The target is anthranilate phosphoribosyltransferase from Betaproteobacteria, possibly a single domain of it: MNDKTVKDAFMEVVVNQLETGDPPETKATLERLMAAGHSNSEAMQLIAAVARNEMQAMLSMGRAFDNARYAKLLAKLPQLD

The starting binder is a nanobody, numbered sequentially along its chain: QVQLQESGGGLVQAGGSLRLSCAASAAIVRNYVMGWYRQAPGKERAAAAAATTSGAILAADSVKGRFTISRDNAKNTVYLQMNSLKPEDTAVYYCAASGWSPEEGNYWGQGTQVTVSS

This is the structural model for those sequences.
Amino acid sequence: MNDKTVKDAFMEVVVNQLETGDPPETKATLERLMAAGHSNSEAMQLIAAVARNEMQAMLSMGRAFDNARYAKLLAKLPQLD
Amino acid sequence: QVQLQESGGGLVQAGGSLRLSCAASAAIVRNYVMGWYRQAPGKERAAAAAATTSGAILAADSVKGRFTISRDNAKNTVYLQMNSLKPEDTAVYYCAASGWSPEEGNYWGQGTQVTVSS
Repeated sequence: MNDKTVKDAFMEVVVNQLETGDPPETKATLERLMAAGHSNSEAMQLIAAVARNEMQAMLSMGRAFDNARYAKLLAKLPQLD
Repeated sequence: QVQLQESGGGLVQAGGSLRLSCAASAAIVRNYVMGWYRQAPGKERAAAAAATTSGAILAADSVKGRFTISRDNAKNTVYLQMNSLKPEDTAVYYCAASGWSPEEGNYWGQGTQVTVSS
């Protein structure tokens, strides 16, 4: 499992979220970022980075995935920290 | 409403392998973050591995290269393949499922014991 393969898989996570509408914050965030001037690709990559970071935090901290935190971090994009 | 049931635990010698299964009572594996956690005696529960809805696999450093999570969406089942087992892998292993939104909640299995003898 390499970084490029993991990056591609997290882009697909975002696609799946948009297709299912779950969470609804993903579509709202994508639309907001594009309205602010980001390309679709840039906005998708930002959301994927949040998803990847939150799953890595789940593993590092030994906690269940924090879906409330995920939604809050999406609202802060394009700020990633 | 959603139940997770682990199976496949047991006693194994160091260097051996086990495959754990986690069967879900509803079709959630495709849409949920699935994870395996473990709790050794006297320690806090720690994550071992997680899989995304798209099949990306993340593993804790302590098990990287030895443990692999996979899933079968048709069976609503997640697997943990554990290879090159060590005595320090002895723990109760729990399956967990988390939705991407707070409204979907988090679900945990009852756990399955894995014991690795030296």

Every structure and effect described here comes from computational prediction, and none has been measured.

The first step is A50E, in the binder's CDR2, where the alanine rests against the target's M58. The modelled interaction gets much weaker, and the variant cannot be placed on the target with confidence. A likely reason is that glutamate brings a longer, charged side chain to a greasy spot, where it would give up water without gaining a partner. The starting design remains the parent sequence, on which the next mutation is made.

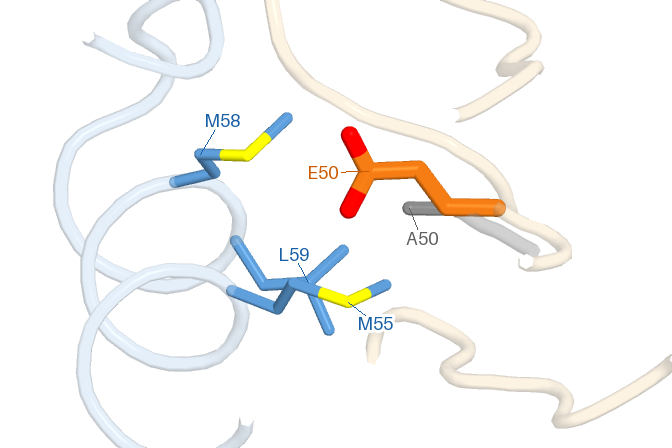
A50E beside target M55, M58 and L59, with the old side chain in gray, the new one in orange and target residues in blue. Here and below, any dashes link polar atoms that lie close in one sampled model; the text follows the consensus of the predictions, so the two can differ.

P102S replaces a CDR3 proline that lies against the target's N67 and A68. The change is predicted to be neutral and is not kept. Serine still touches A68, and the backbone of binder E104 picks up a hydrogen bond to N67. The proline ring seems dispensable, at least when a small residue takes its place.

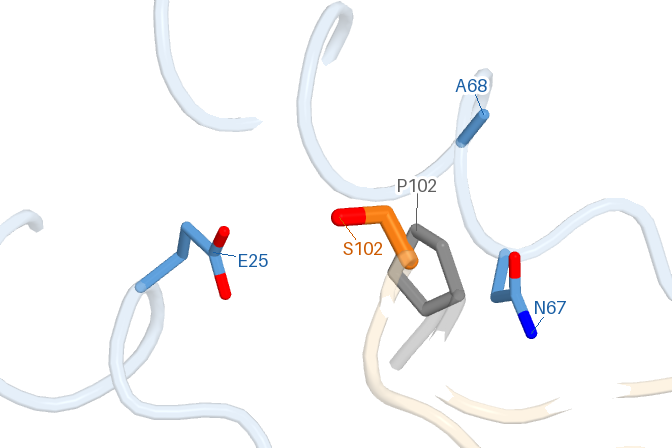
P102S with target E25, N67 and A68.

The next step combines V33W, G99N and S101W. In CDR1, V33 touches the target's M55 and F65. In CDR3, G99 and S101 both hydrogen-bond through their backbones to target N67, and S101 also bonds to D22 and touches P23. This variant is a far poorer predicted binder, with no reliable placement, and is dropped. All three side chains grow, so crowding is plausible, though the blame cannot be assigned to any one.

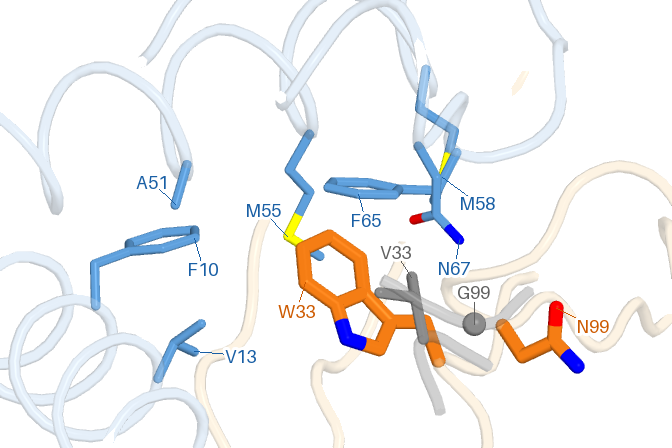
V33W and G99N with target F10, V13, A51, M55, M58, F65 and N67.

S101P changes only that serine, with its hydrogen bonds to target D22 and N67. The mutation is predicted to be deleterious, and the model no longer settles on a binding mode. Proline has neither a hydroxyl nor a backbone NH to donate, and it restricts the loop's shape, any of which could disturb these bonds. The serine stays.

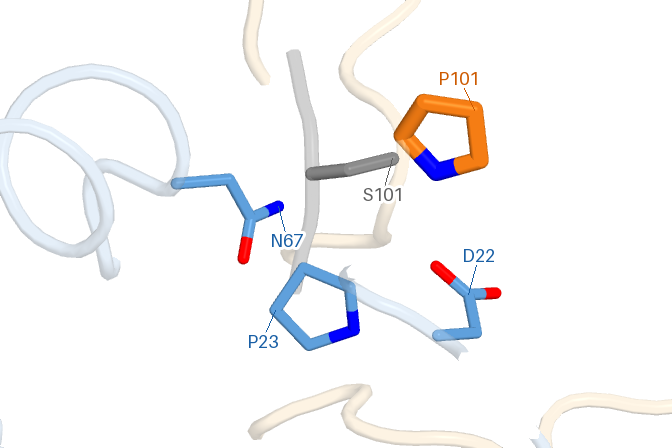
S101P with target D22, P23 and N67.

V33L comes paired with S98N. The valine contacts target M55 and F65, while S98 in CDR3 only grazes A64 and F65. The pair comes out level in the prediction and is set aside. Leucine adds target M58 to its contacts, asparagine settles against F65, and binder T53 gains a hydrogen bond to N16. However, the binder's framework residue Y37 loses its hold on target R63, so gains and losses may cancel.

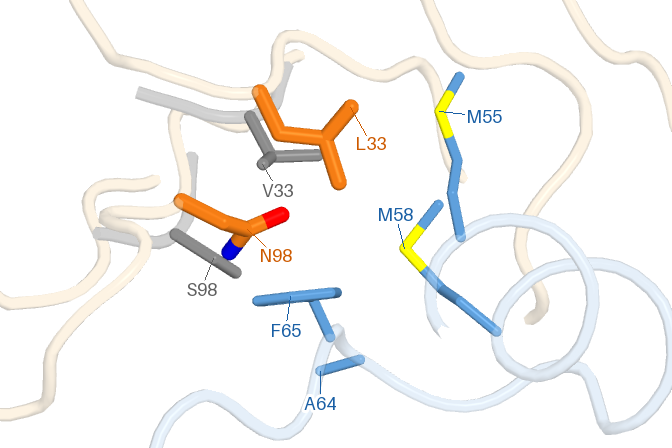
V33L and S98N with target M55, M58, A64 and F65.

W100Y and P102L both alter CDR3. The tryptophan is surrounded by the target's V13, Q17, P23, A51, F65 and Y70, and the proline meets N67 and A68. Together the mutations are predicted to be very harmful, leaving no dependable model of the complex, and both are discarded. Tyrosine may fill the tryptophan's pocket poorly, but the leucine could also contribute.

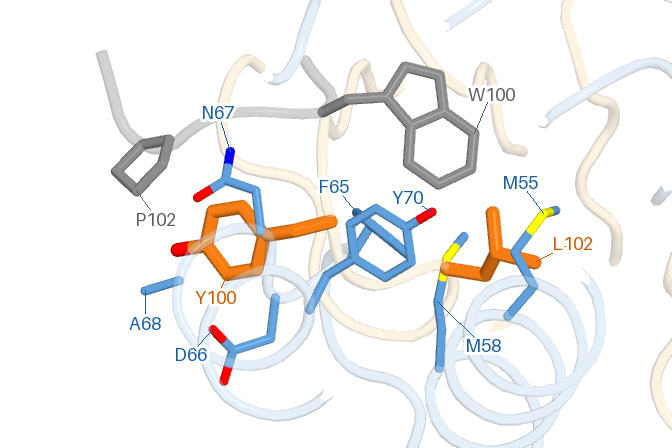
W100Y and P102L, with the variant laid onto the earlier design's pose, near target M55, M58, F65, D66, N67, A68 and Y70.

W100M changes the same pocket-filling tryptophan on its own. The modelled interaction gets weaker, and the binder's position becomes uncertain. Methionine is hydrophobic, but it is slim and flexible. The pocket probably needs the broad, rigid surface of the indole ring, which would fit the tyrosine result too. W100 is retained.

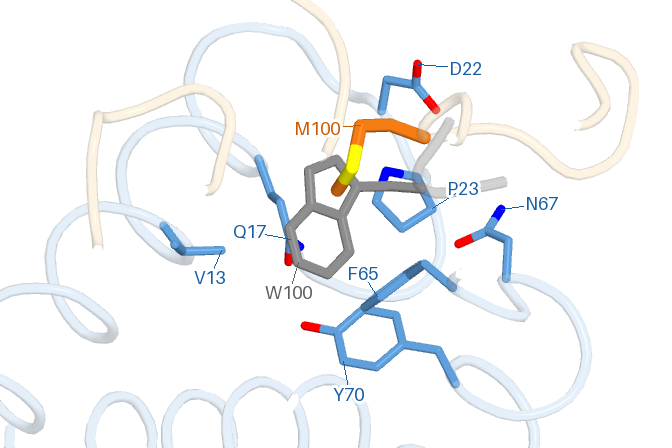
W100M with target V13, Q17, D22, P23, F65, N67 and Y70.

Another step brings together V33Y, A51Q and S98T. Binder V33 sits on target M55 and F65, binder A51 in CDR2 brushes M55, and S98 lightly contacts A64 and F65. The variant comes out far behind in the prediction, without a trustworthy docked structure, and is rejected. Both variants with an aromatic residue at 33 have fared badly while leucine was tolerated. That suggests limited room, although each carried other mutations.

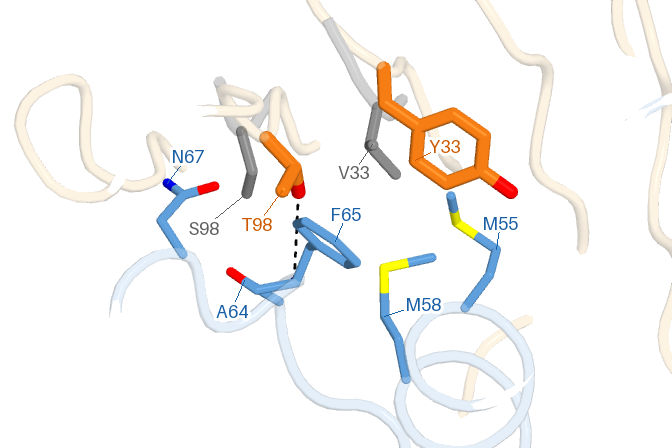
V33Y and S98T with target M55, M58, A64, F65 and N67.

T52H swaps a CDR2 threonine that touches the target's F10, V13 and M55. It is predicted to be beneficial, and this variant becomes the parent sequence. Of those three partners, the histidine keeps only V13, so the contacts do not explain the gain.

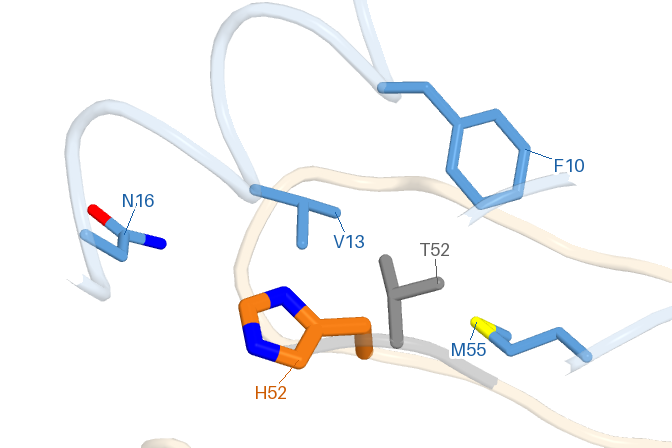
T52H with target F10, V13, N16 and M55.

S54G, S98T and N106I are then made together. S54, in CDR2, hydrogen-bonds to the backbone of target A9 and touches E12. In CDR3, S98 now lies against F65, and N106 skims A64 and F65. The set is predicted to be harmless but brings no gain, so the parent sequence stands. Glycine gives up the hydrogen bond, threonine keeps F65, and isoleucine leans on A64. Either the bond to A9 is worth little or the other changes make up for it.

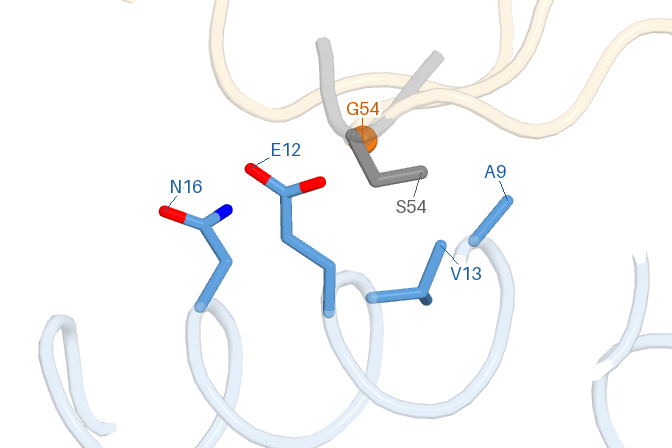
S54G with target A9, E12, V13 and N16.

G99H puts a side chain on the CDR3 glycine whose backbone bonds to target N67. The result is a much poorer predicted binder and is not taken forward. Histidine forms a hydrogen bond to target D22, but the link to N67 disappears, as does the contact that binder W100 had with D22 in the parent sequence. Glycine probably permits a close approach or a backbone shape that larger residues cannot match, consistent with the earlier variant containing G99N.

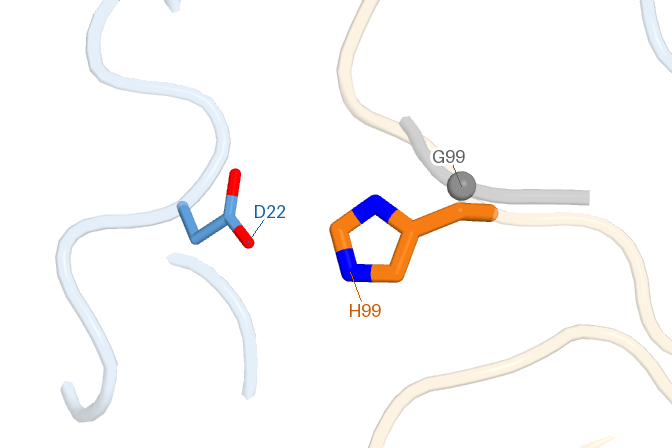
G99H with target D22.

The following step pairs N31Y with P102R. N31, in CDR1, touches and hydrogen-bonds to target T20, and P102 rests on N67 and A68. The modelled interaction becomes far weaker, so neither is kept. Tyrosine finds no stable partner, arginine only grazes target E25 despite their opposite charges, and binder V33 loses M55. Two close contacts seem to have been traded for bulky side chains that fit nowhere, though their separate costs are unknown.

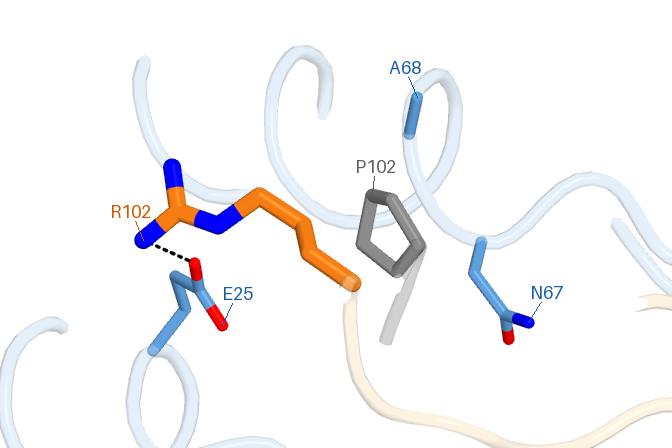
P102R with target E25, N67 and A68.

T53S and S54P change neighbors in CDR2. In the parent sequence, T53 hydrogen-bonds to target N16, while S54 bonds to the backbone of A9 and touches E12. The pair comes out ahead in the prediction and is carried forward. S53 now lies against target M55, and P54 takes over at N16, both touching it and forming a backbone hydrogen bond. Binder P102 also reaches target A71, although Y37 loses M58 and W100 loses target A51. Proline may stiffen the loop in a shape that suits this helical surface, but the credit belongs to the pair.

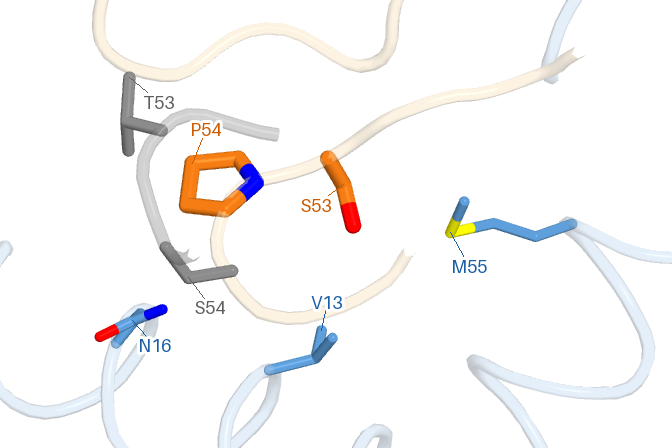
S54P and T53S, with the old binder laid onto the new pose, near target V13, N16 and M55.

L58V shortens a CDR2 leucine that spans the target's F10, M55, Q56 and L59. It is predicted to be harmful, and the leucine stays. Valine holds on to the latter three but no longer reaches F10. Nearby contacts reshuffle, with binder S53 leaving M55 and P54 losing its bond to N16. The extra reach of leucine probably helps seat the whole loop on this hydrophobic patch.

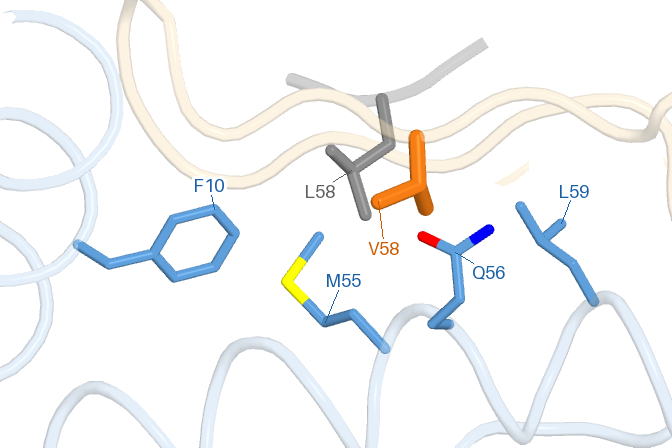
L58V with target F10, M55, Q56 and L59.

S98I replaces a serine that by now both touches target F65 and hydrogen-bonds to its backbone. The modelled interaction gets weaker, and the mutation is left behind. Isoleucine keeps the contact but cannot make the bond. Binder Y37 also shifts from R63 toward M58 and A64, and P54 loses its bond to N16. Asparagine and threonine were tolerated here in earlier combinations, so the position may prefer a modest polar side chain.

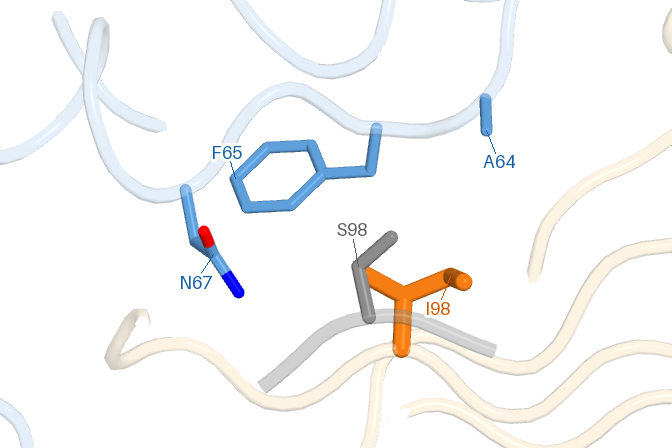
S98I with target A64, F65 and N67.

H52T, I57Q and E103D come as one step. H52 now only brushes target M55, and neither I57 in CDR2 nor E103 in CDR3 has a lasting target contact. The variant is a better predicted binder and becomes the parent sequence. The restored threonine also just brushes M55, the other two still make no stable contact, and a few interactions vanish, including the S98 hydrogen bond. The contacts offer no explanation, and no single mutation can be credited. Histidine's earlier advantage may have depended on the loop as it was before T53S and S54P.

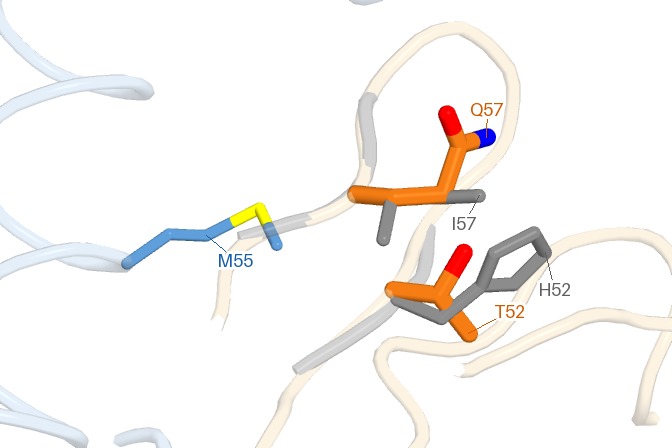
H52T and I57Q with target M55.

G55Y adds a ring to a CDR2 glycine that sits lightly against the target's A9, E12 and V13. The mutation is predicted to be neutral and is not adopted. Tyrosine lies along E12, V13 and N16, so there is room for it, but the added contact brings no computed benefit. Perhaps it is offset by the loss of glycine's backbone freedom.

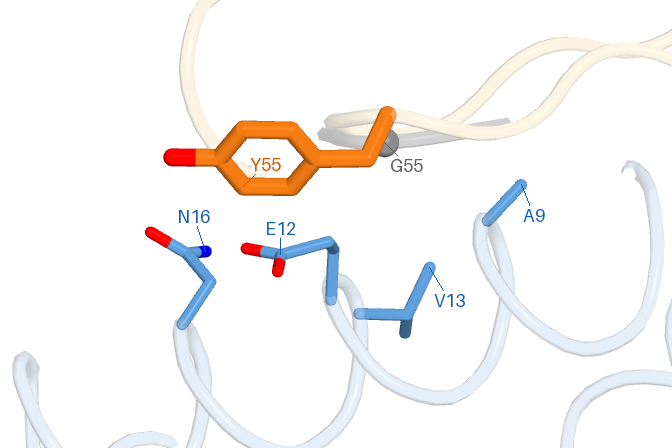
G55Y with target A9, E12, V13 and N16.

The best design overall carries T53S, S54P, I57Q and E103D, with position 52 back at threonine. It is a far better predicted binder than the start, and its interface is modelled with confidence: QVQLQESGGGLVQAGGSLRLSCAASAAIVRNYVMGWYRQAPGKERAAAAAATSPGAQLAADSVKGRFTISRDNAKNTVYLQMNSLKPEDTAVYYCAASGWSPDEGNYWGQGTQVTVSS

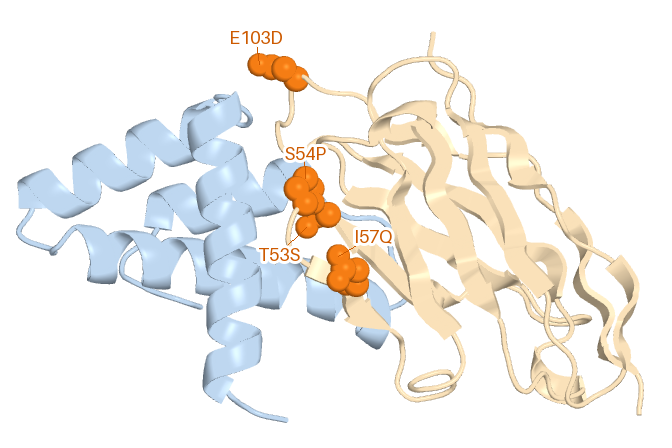
The whole final complex, with the target in pale blue, the binder in pale orange and the side chains that differ from the start as orange spheres.

Against this target, the predictions favor a CDR3 that sets a tryptophan at 100 among the target's V13, Q17, P23, F65 and Y70. It is best flanked by glycine at 99 and serine at 101, whose backbones bond to target N67. A small polar residue suits position 98 beside F65, and either proline or serine serves at 102.

The target's hydrophobic patch of F10, M55, M58 and L59 is predicted to prefer leucine at binder position 58, a modest aliphatic residue at 33 and a small, uncharged one at 50. Around these, the favored design pairs S53 with P54 against target M55 and N16, and keeps N31 at T20 and Y37 bonded to the backbone of R63 and A64.

The predictions argue against a charge at 50, a larger residue at 99, proline at 101, smaller residues at 58 or 100, and isoleucine at 98. Bulky replacements at 31, 33, 51 and 102 are also suspect, though they were seen only in combinations.